# Designing a minibinder for a Spirosoma response regulator transcription factor

Target sequence: MATQILLIEDDVQMRENVAELLTLQGFQVETATNGREGISQALVHSPDLILCDIMMPEVSGYQVLEVVRSNRLISKVPFIFLTAKSDPTDLRRGMELGADDYLTKPFTLQNLLNTIESQLK

Starting binder: SPEREREKRIIRKKLDKKEKGIEEAEREVKSSKSLSEKERRERMRKVEAAKLILRLGYESLEEGDLEVAKRFLDSLD

This is the structural model for those sequences.
């Protein structure tokens, strides 16, 4: 059974590149182009792990995380933020909301895989 | 179709009922004298998450995405 990853990323190039890289590594990848779609997909597919950009219009990564953590069926799904390294306040807010880790852009394939693997145990 | 319009009305009624329940839960959290500050913040986060799901449910319904609207509705259980 391939590990199912949900990738929530509004930048088309980043989304397609990351999805392709993860697929080549043997993951089953579902994608969402925004936070609303991301929440809908998470509720339908119950992924094994979520990669989610923080800064998205209308429904931010923080709001996606709060919904996931509040839903009884998916509240424990490993949730990793994708972030442009910047504001320590953003990192603290994500950890207070229950994010499991974050990955700063730009990241290498190895950093991406290490971060995912550490959360799948 | 007449069946689709009927389903839309059913989903809307259920969303309206959830909205009233969420509003009541919010009032209870804000008026409670027994909750710690930490407990109050945690419960308010759940209220805000529920409000977001409710909003997404209504928006999906207005867009005609009845299956998606129902998924948001069901997640409020």
């Amino acid at each position: 059974m391939a590990t199912q990853i949900l990738l929530i990323e509004d930048d088309v190039q980043m989304r397609e590149n990351v999805a392709e890289l993860l697929t080549l590594q043997g993951f089953q990848v579902e994608t969402a182009t925004n936070g609303r779609e991301g929440i809908s997909q998470a509720l339908v597919h119950s992924p094994d792990l979520i990669l989610c950009d923080i800064m998205m219009p209308e429904v931010s990564g923080y709001q996606v995380l709060e919904v996931v953590r509040s839903n009884r069926l998916i509240s424990k799904v490993p949730f990793i933020f994708l972030t442009a390294k910047s504001d320590p306040t953003d990192l603290r807010r994500g950890m207070e909301l229950g994010a499991d880790d974050y990955l700063t852009k730009p990241f290498t394939l190895q950093n991406l895989l290490n971060t995912i693997e550490s959360q799948l145990k | 179709s007449p069946e689709r319009e009927r389903e839309k009305r059913i989903i809307r009624k259920k969303l309206d009922k959830k909205e009233k329940g969420i509003e009541e839960a919010e009032r209870e959290v804000k008026s409670s004298k027994s909750l710690s500050e930490k407990e109050r913040r945690e419960r308010m986060r759940k209220v805000e998450a529920a409000k977001l799901i409710l909003r997404l449910g209504y928006e999906s319904l207005e867009e005609g995405d009845l299956e998606v609207a129902k998924r948001f509705l069901d997640s409020l259980d």

All structures and effects on binding described here are computational predictions, not measurements.

## 1. Arg45Asn/Glu63Asp

Problem: In the binder's second helix, Arg45 rests against target Leu97 and Glu63 forms a salt bridge with target Arg36. What predicted consequence does Arg45Asn/Glu63Asp have for binding?

Solution: Predicted binding becomes weaker, and the starting design remains the current lead. The mutant cannot be placed reliably on the target. Both replacements shorten the side chain, so either may fall short of its partner.

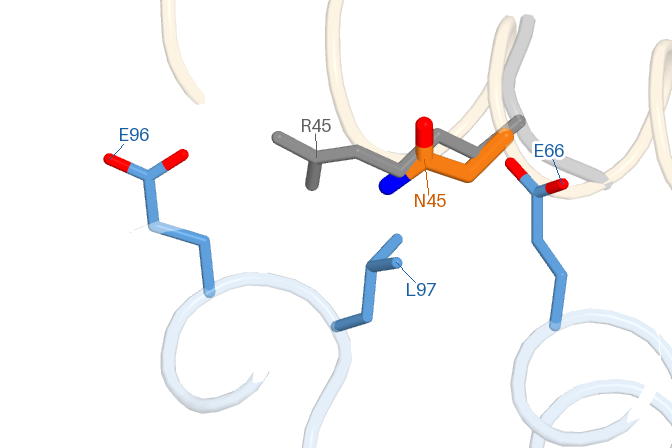
Arg45Asn near target Glu66, Glu96 and Leu97, with the old side chain gray, the new one orange and target residues blue. In every panel, a dashed line is a polar contact in that particular model; the discussion ignores those that don't recur across predictions.

## 2. Leu52Met/Ile53Phe/Ser60Asp

Problem: Binder Leu52 lies against target Gln63 and Val67, Ile53 also meets Val67, and Ser60 hydrogen-bonds to target Arg36. If we make Leu52Met/Ile53Phe/Ser60Asp, do we lose predicted affinity?

Solution: Yes, predicted affinity falls sharply, and the current lead stays. No dependable complex emerges. A phenyl ring may be too bulky beside Val67, though the other replacements could also be responsible.

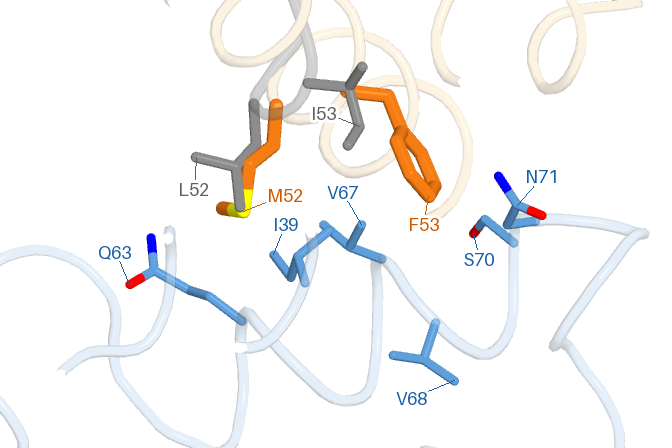
Leu52Met/Ile53Phe beside target Gln63 and Val67.

## 3. Phe72Tyr/Ser75Gly

Problem: In the binder's third helix, Phe72 covers target Ile39, Ser40 and Leu43, while Ser75 touches Leu43. True or false: Phe72Tyr/Ser75Gly would boost predicted affinity.

Solution: False; predicted affinity goes down, so the current lead is kept. The mutant's position is uncertain, leaving no contacts to explain the loss.

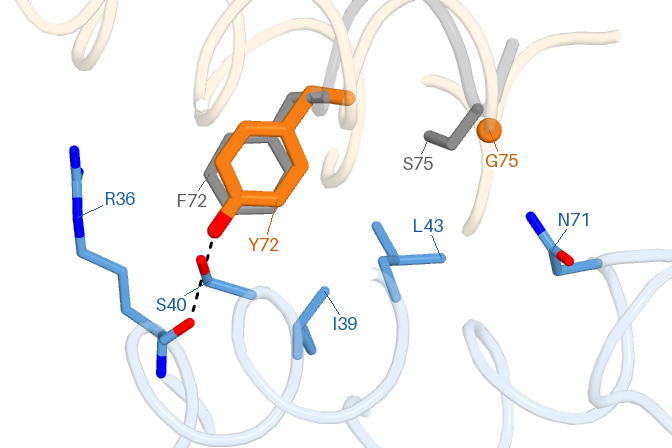
Phe72Tyr/Ser75Gly near target Ile39, Ser40 and Leu43.

## 4. Glu63Lys

Problem: Binder Glu63 pairs with target Arg36. Tell me whether reversing its charge with Glu63Lys affects modelled binding.

Solution: It doesn't appear to; predicted binding is about level, and the replacement is not adopted. Lys63 finds no lasting partner, but binder Glu59 now bridges to Arg36, and binder Leu56 reaches target Ile39. The neighboring glutamate probably compensates.

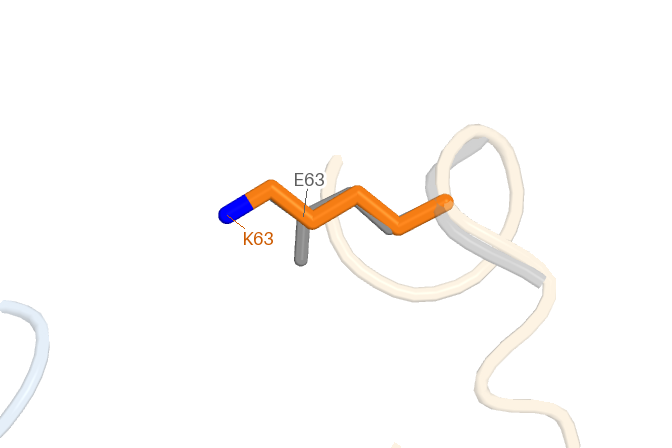
Glu63Lys, with the old binder laid onto the new pose and no target residue close enough to be drawn.

## 5. Leu56Phe

Problem: Leu56, in the binder's second helix, leans on target Arg36. Will Leu56Phe let the binder engage the target more strongly in the prediction?

Solution: Yes, the modelled binding is stronger, and this mutant becomes the current lead. Phe56 keeps Arg36 and extends to target Val59. Binder Glu59 gains a salt bridge with Arg36, although binder Phe72 loses target Ile39. The broad ring probably covers more of the nonpolar surface between the arginine's stem and the valine.

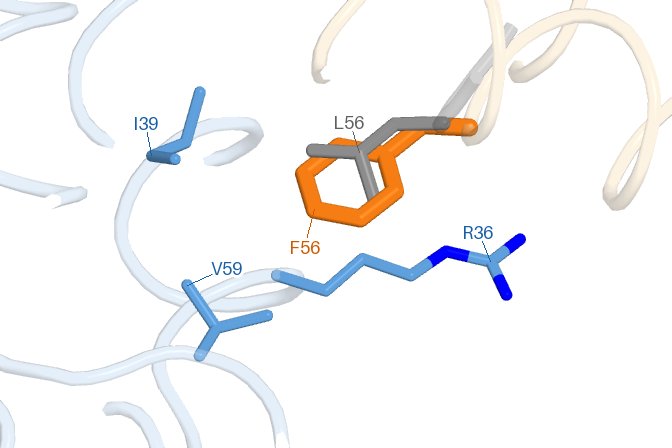
Leu56Phe with target Arg36, Ile39 and Val59.

## 6. Ala49Ser/Leu52Ala

Problem: Binder Ala49 sits against target Glu66 and Val67, while Leu52 only grazes target Val59, Gln63 and Val67. What does Ala49Ser/Leu52Ala do to predicted binding?

Solution: Predicted binding becomes much weaker, and the current lead stands. No reliable binding arrangement is found. Adding a hydroxyl and removing most of a leucine may together leave Val67 poorly covered.

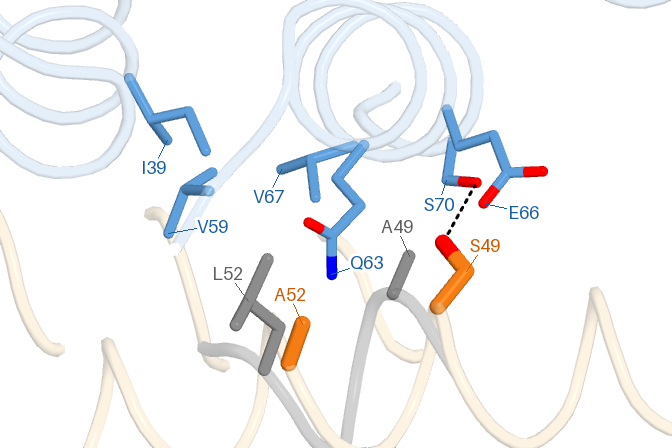
Ala49Ser/Leu52Ala facing target Val59, Gln63, Glu66 and Val67.

## 7. Ser60Val/Val68Thr

Problem: Binder Ser60 hydrogen-bonds to target Arg36, and Val68, in the third helix, has no consistent target contact. Does Ser60Val/Val68Thr cost us predicted affinity?

Solution: No, we gain predicted affinity, and the mutant becomes the current lead. Val60 presses against Arg36, Thr68 brushes target Ser40, and binder Phe72 picks up Arg36 and regains target Ile39. Closer packing around the arginine may outweigh the lost hydrogen bond, but neither replacement can be credited alone.

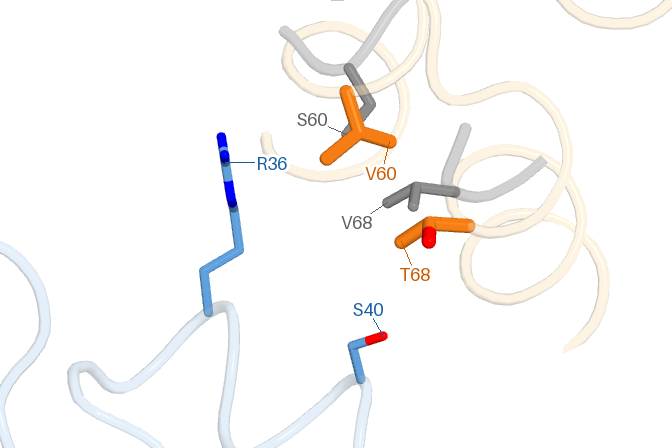
Ser60Val/Val68Thr with target Arg36 and Ser40.

## 8. Phe72Tyr/Ser75Gly

Problem: Binder Phe72 now contacts target Arg36, Ile39, Ser40 and Leu43. Binder Ser75 touches Leu43 and has a backbone hydrogen bond with target Asn71. True or false: in this setting, Phe72Tyr/Ser75Gly would raise predicted affinity.

Solution: False; predicted affinity drops, and the current lead is unchanged. Tyr72 hydrogen-bonds to Ser40, including its backbone, but Gly75 only skims target Ser70, Asn71 and Arg72. Binder Leu52 gains target Val67, and binder Arg71 trades its hydrogen bond with Ser40 for one with Leu43's backbone. Meanwhile, binder Phe56 loses target Val59 and binder Val60 loses Arg36. The losses may outweigh the gains in this setting.

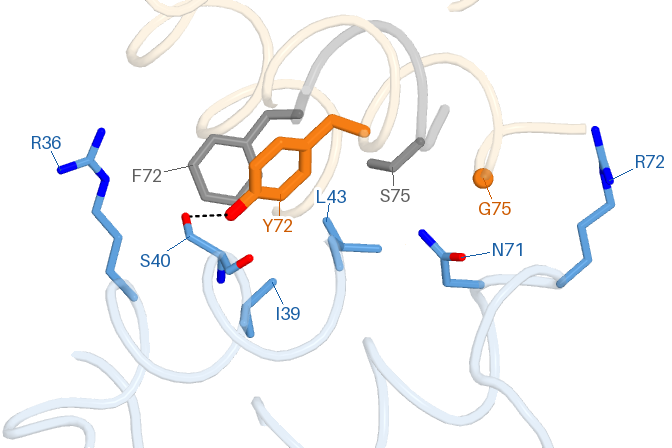
Phe72Tyr/Ser75Gly among target Ser40, Leu43, Asn71 and Arg72.

## 9. Leu52Val/Arg55Glu/Glu59Gln

Problem: Binder Leu52 lightly touches target Val59, Gln63 and Val67, Arg55 grazes that same Val59, and binder Glu59 pairs with target Arg36. Tell me whether Leu52Val/Arg55Glu/Glu59Gln alters modelled binding.

Solution: It seems to: predicted binding weakens greatly, so we keep the current lead. The mutant has no trustworthy placement. Glutamine cannot form a salt bridge and valine has less reach than leucine, but these effects cannot be separated from the charge reversal at 55.

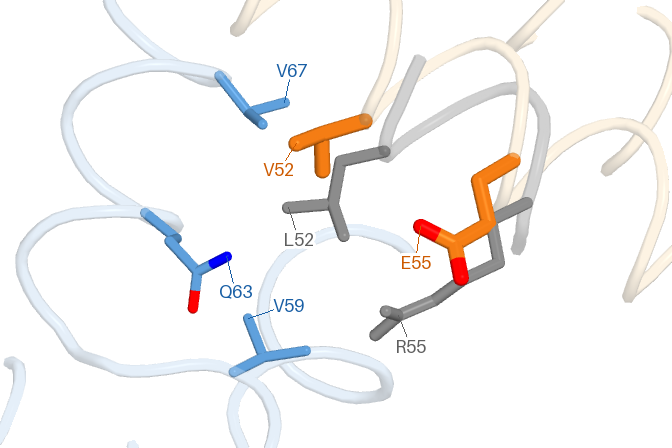
Leu52Val/Arg55Glu near target Val59, Gln63 and Val67.

## 10. Lys46His/Ala49Ile/Asp77Trp

Problem: Binder Lys46 brushes target Ser70, Ala49 sits against target Val67, and Asp77, at the binder's tail, just reaches target Arg72. Is Lys46His/Ala49Ile/Asp77Trp predicted to make the binder engage more strongly?

Solution: No, far less strongly in the prediction, and the current lead remains. The complex is too uncertain to reveal contacts. Isoleucine may crowd a space that fits alanine, though the other replacements might contribute.

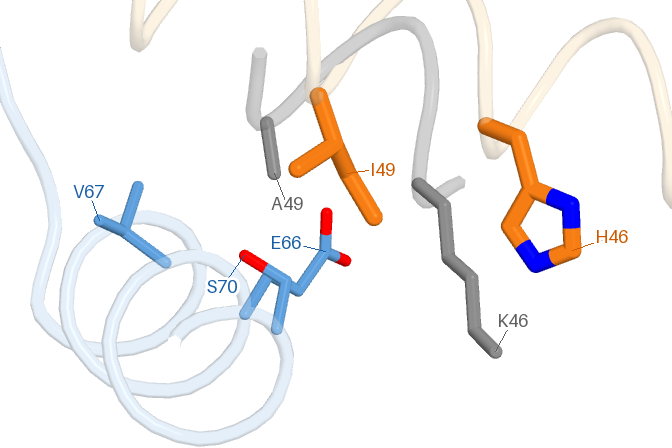
Ala49Ile/Lys46His beside target Glu66, Val67 and Ser70.

## 11. Ile53Val/Arg71Lys/Phe72Tyr

Problem: Binder Ile53 meets target Val67. Binder Arg71 hydrogen-bonds to target Ser40 and lies across Leu43 and Val44, while binder Phe72 covers target Arg36, Ile39, Ser40 and Leu43. What consequence is Ile53Val/Arg71Lys/Phe72Tyr expected to have?

Solution: Predicted binding becomes stronger, making this the current lead. Val53 retains Val67, Lys71 only brushes Leu43 and Val44, and binder Val60 loses Arg36. Tyr72 packs against Ile39, Ser40 and Leu43 while hydrogen-bonding to Ser40 and the backbones of Arg36 and Ser40. Tyrosine may take over arginine's polar role at Ser40. It also appeared in mutants that fared worse, so its value probably depends on its neighbors.

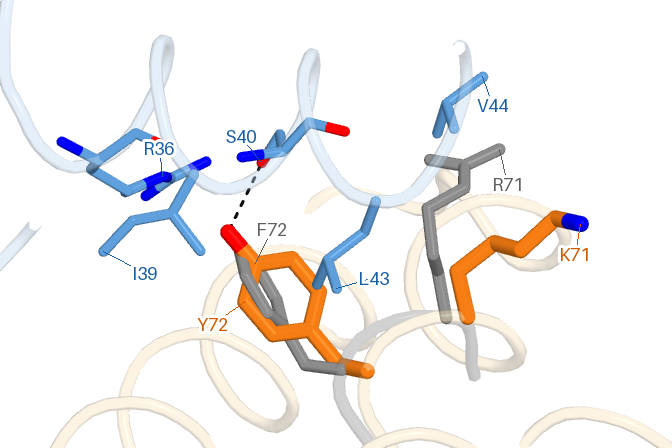
Phe72Tyr/Arg71Lys with target Arg36, Ile39, Ser40, Leu43 and Val44.

## 12. Arg45Phe/Glu59Asp/Asp77Ser

Problem: Binder Arg45 forms a salt bridge with target Glu66 and rests on Leu97. Binder Glu59 pairs with target Arg36, and Asp77 has a backbone hydrogen bond with target Arg72. If we make Arg45Phe/Glu59Asp/Asp77Ser, is predicted affinity lost?

Solution: Yes, predicted affinity falls steeply, and the current lead holds. The mutant has no convincing bound position. Phenylalanine cannot pair with Glu66 and aspartate may not reach Arg36, so both salt bridges could be at risk.

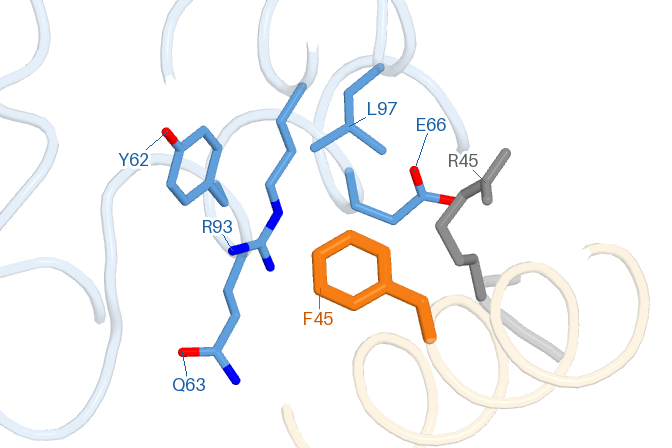
Arg45Phe near target Glu66, Arg93 and Leu97.

## 13. Phe56Asp

Problem: Binder Phe56 nestles against target Arg36, Ile39 and Val59. True or false: Phe56Asp would boost predicted affinity.

Solution: False; predicted affinity goes far down, and the current lead is retained. No reliable complex results. Although aspartate could attract Arg36, it removes the ring and puts charge beside Ile39 and Val59, which probably need nonpolar cover.

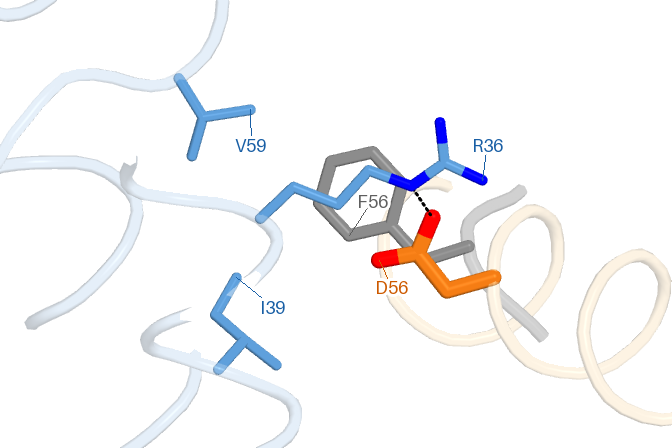
Phe56Asp facing target Arg36, Ile39 and Val59.

## 14. Val53Ala/Ser75Gly

Problem: Binder Val53 contacts target Val67, and binder Ser75 contacts target Leu43. Tell me whether Val53Ala/Ser75Gly affects predicted binding.

Solution: It seems to: predicted binding improves, and the mutant becomes the current lead. Ala53 only grazes Val67, while Gly75 makes a backbone-to-backbone hydrogen bond with target Arg72. Binder Leu52, Thr68 and Lys71 settle against target Val67, Ser40 and Leu43, respectively, though binder Tyr72 loses its bond to target Arg36's backbone. Smaller side chains may let the helices sit closer. Gly75 also featured in weaker predictions, so glycine is no general remedy.

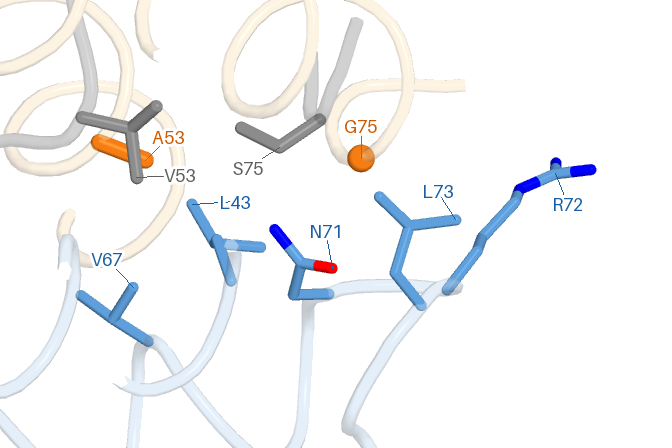
Ser75Gly/Val53Ala with target Leu43, Val67, Asn71 and Arg72.

## 15. Phe56Tyr/Glu63Ala

Problem: Binder Phe56 lies against target Arg36, Ile39 and Val59, and binder Glu63 pairs with Arg36. Will Phe56Tyr/Glu63Ala strengthen the modelled engagement?

Solution: No, predicted binding is weaker, and the current lead stays. Tyr56 keeps Arg36 and Ile39 but loses Val59, Ala63 has no stable contact, and binder Thr68 leaves target Ser40. Since Glu63 was dispensable earlier, the added hydroxyl is a plausible cause, though it is not tested alone.

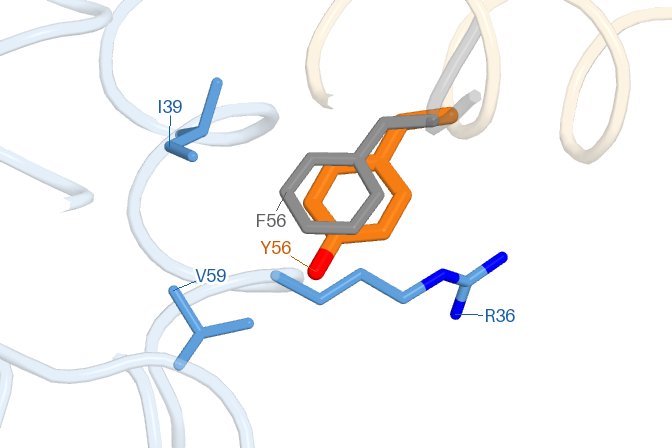
Phe56Tyr with target Arg36, Ile39 and Val59.

## 16. Arg45Leu/Phe56Ile/Glu59Asn

Problem: Binder Arg45 pairs with target Glu66 and touches Leu97, Phe56 covers target Arg36, Ile39 and Val59, and binder Glu59 pairs with Arg36. What predicted consequence does Arg45Leu/Phe56Ile/Glu59Asn have?

Solution: Predicted binding becomes much weaker, leaving the current lead in place. The mutant cannot be positioned with confidence. It gives up the aromatic ring and the charges at 45 and 59, and any of these losses could matter.

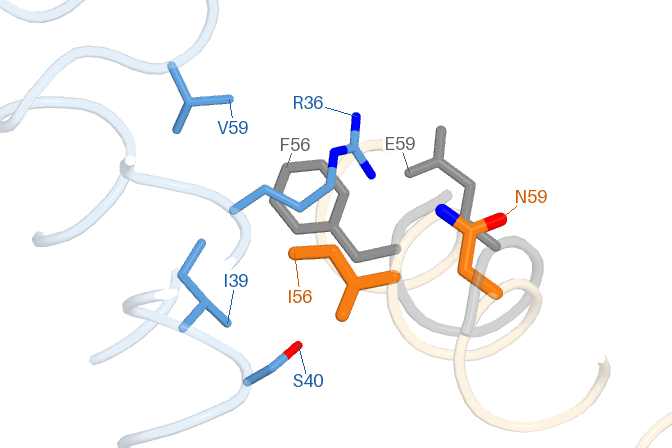
Phe56Ile/Glu59Asn near target Arg36, Ile39, Ser40 and Val59.

## What the predictions favor

The best design is mutant 14, which carries Ile53Ala/Leu56Phe/Ser60Val/Val68Thr/Arg71Lys/Phe72Tyr/Ser75Gly. Its interface is confidently modelled, and its predicted binding is far stronger than the starting design's.

Final binder: SPEREREKRIIRKKLDKKEKGIEEAEREVKSSKSLSEKERRERMRKVEAAKLALRFGYEVLEEGDLETAKKYLDGLD

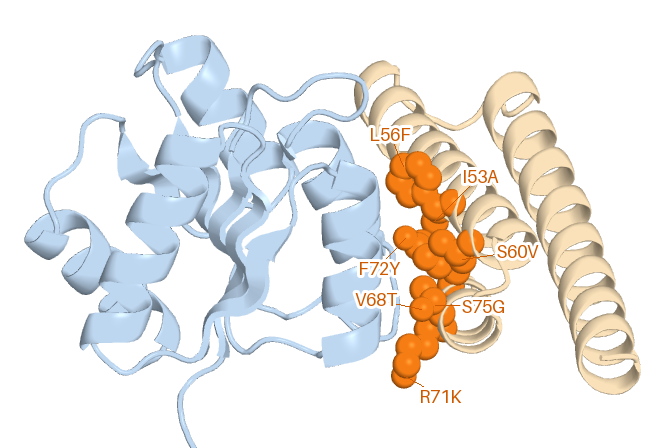
The final complex, with the target pale blue, the binder pale orange and side chains that differ from the start as orange spheres.

On the binder's second helix, the predictions most clearly favor phenylalanine at 56, covering target Arg36, Ile39 and Val59. They also favor a small Ala49 and a nonpolar Leu52 against target Val67, with little bulk needed at 53. Long charged side chains flank this patch: binder Arg45 pairs with target Glu66 and rests on Leu97, while binder Glu59 and the more dispensable Glu63 pair with target Arg36.

On the third helix, the favored combination has Tyr72 packing against target Ile39 and Leu43 and hydrogen-bonding to Ser40. Binder Thr68 and Lys71 cover target Ser40, Val44 and Leu43, and Gly75 bonds to the backbone of target Arg72. These residues arrive in groups, so their individual worth is uncertain.

The predictions argue most directly against aspartate at binder position 56. From mutants with several replacements, they also suggest avoiding bulk at 49 and 53, shortening Leu52, and giving up the charge or reach of Arg45 and Glu59.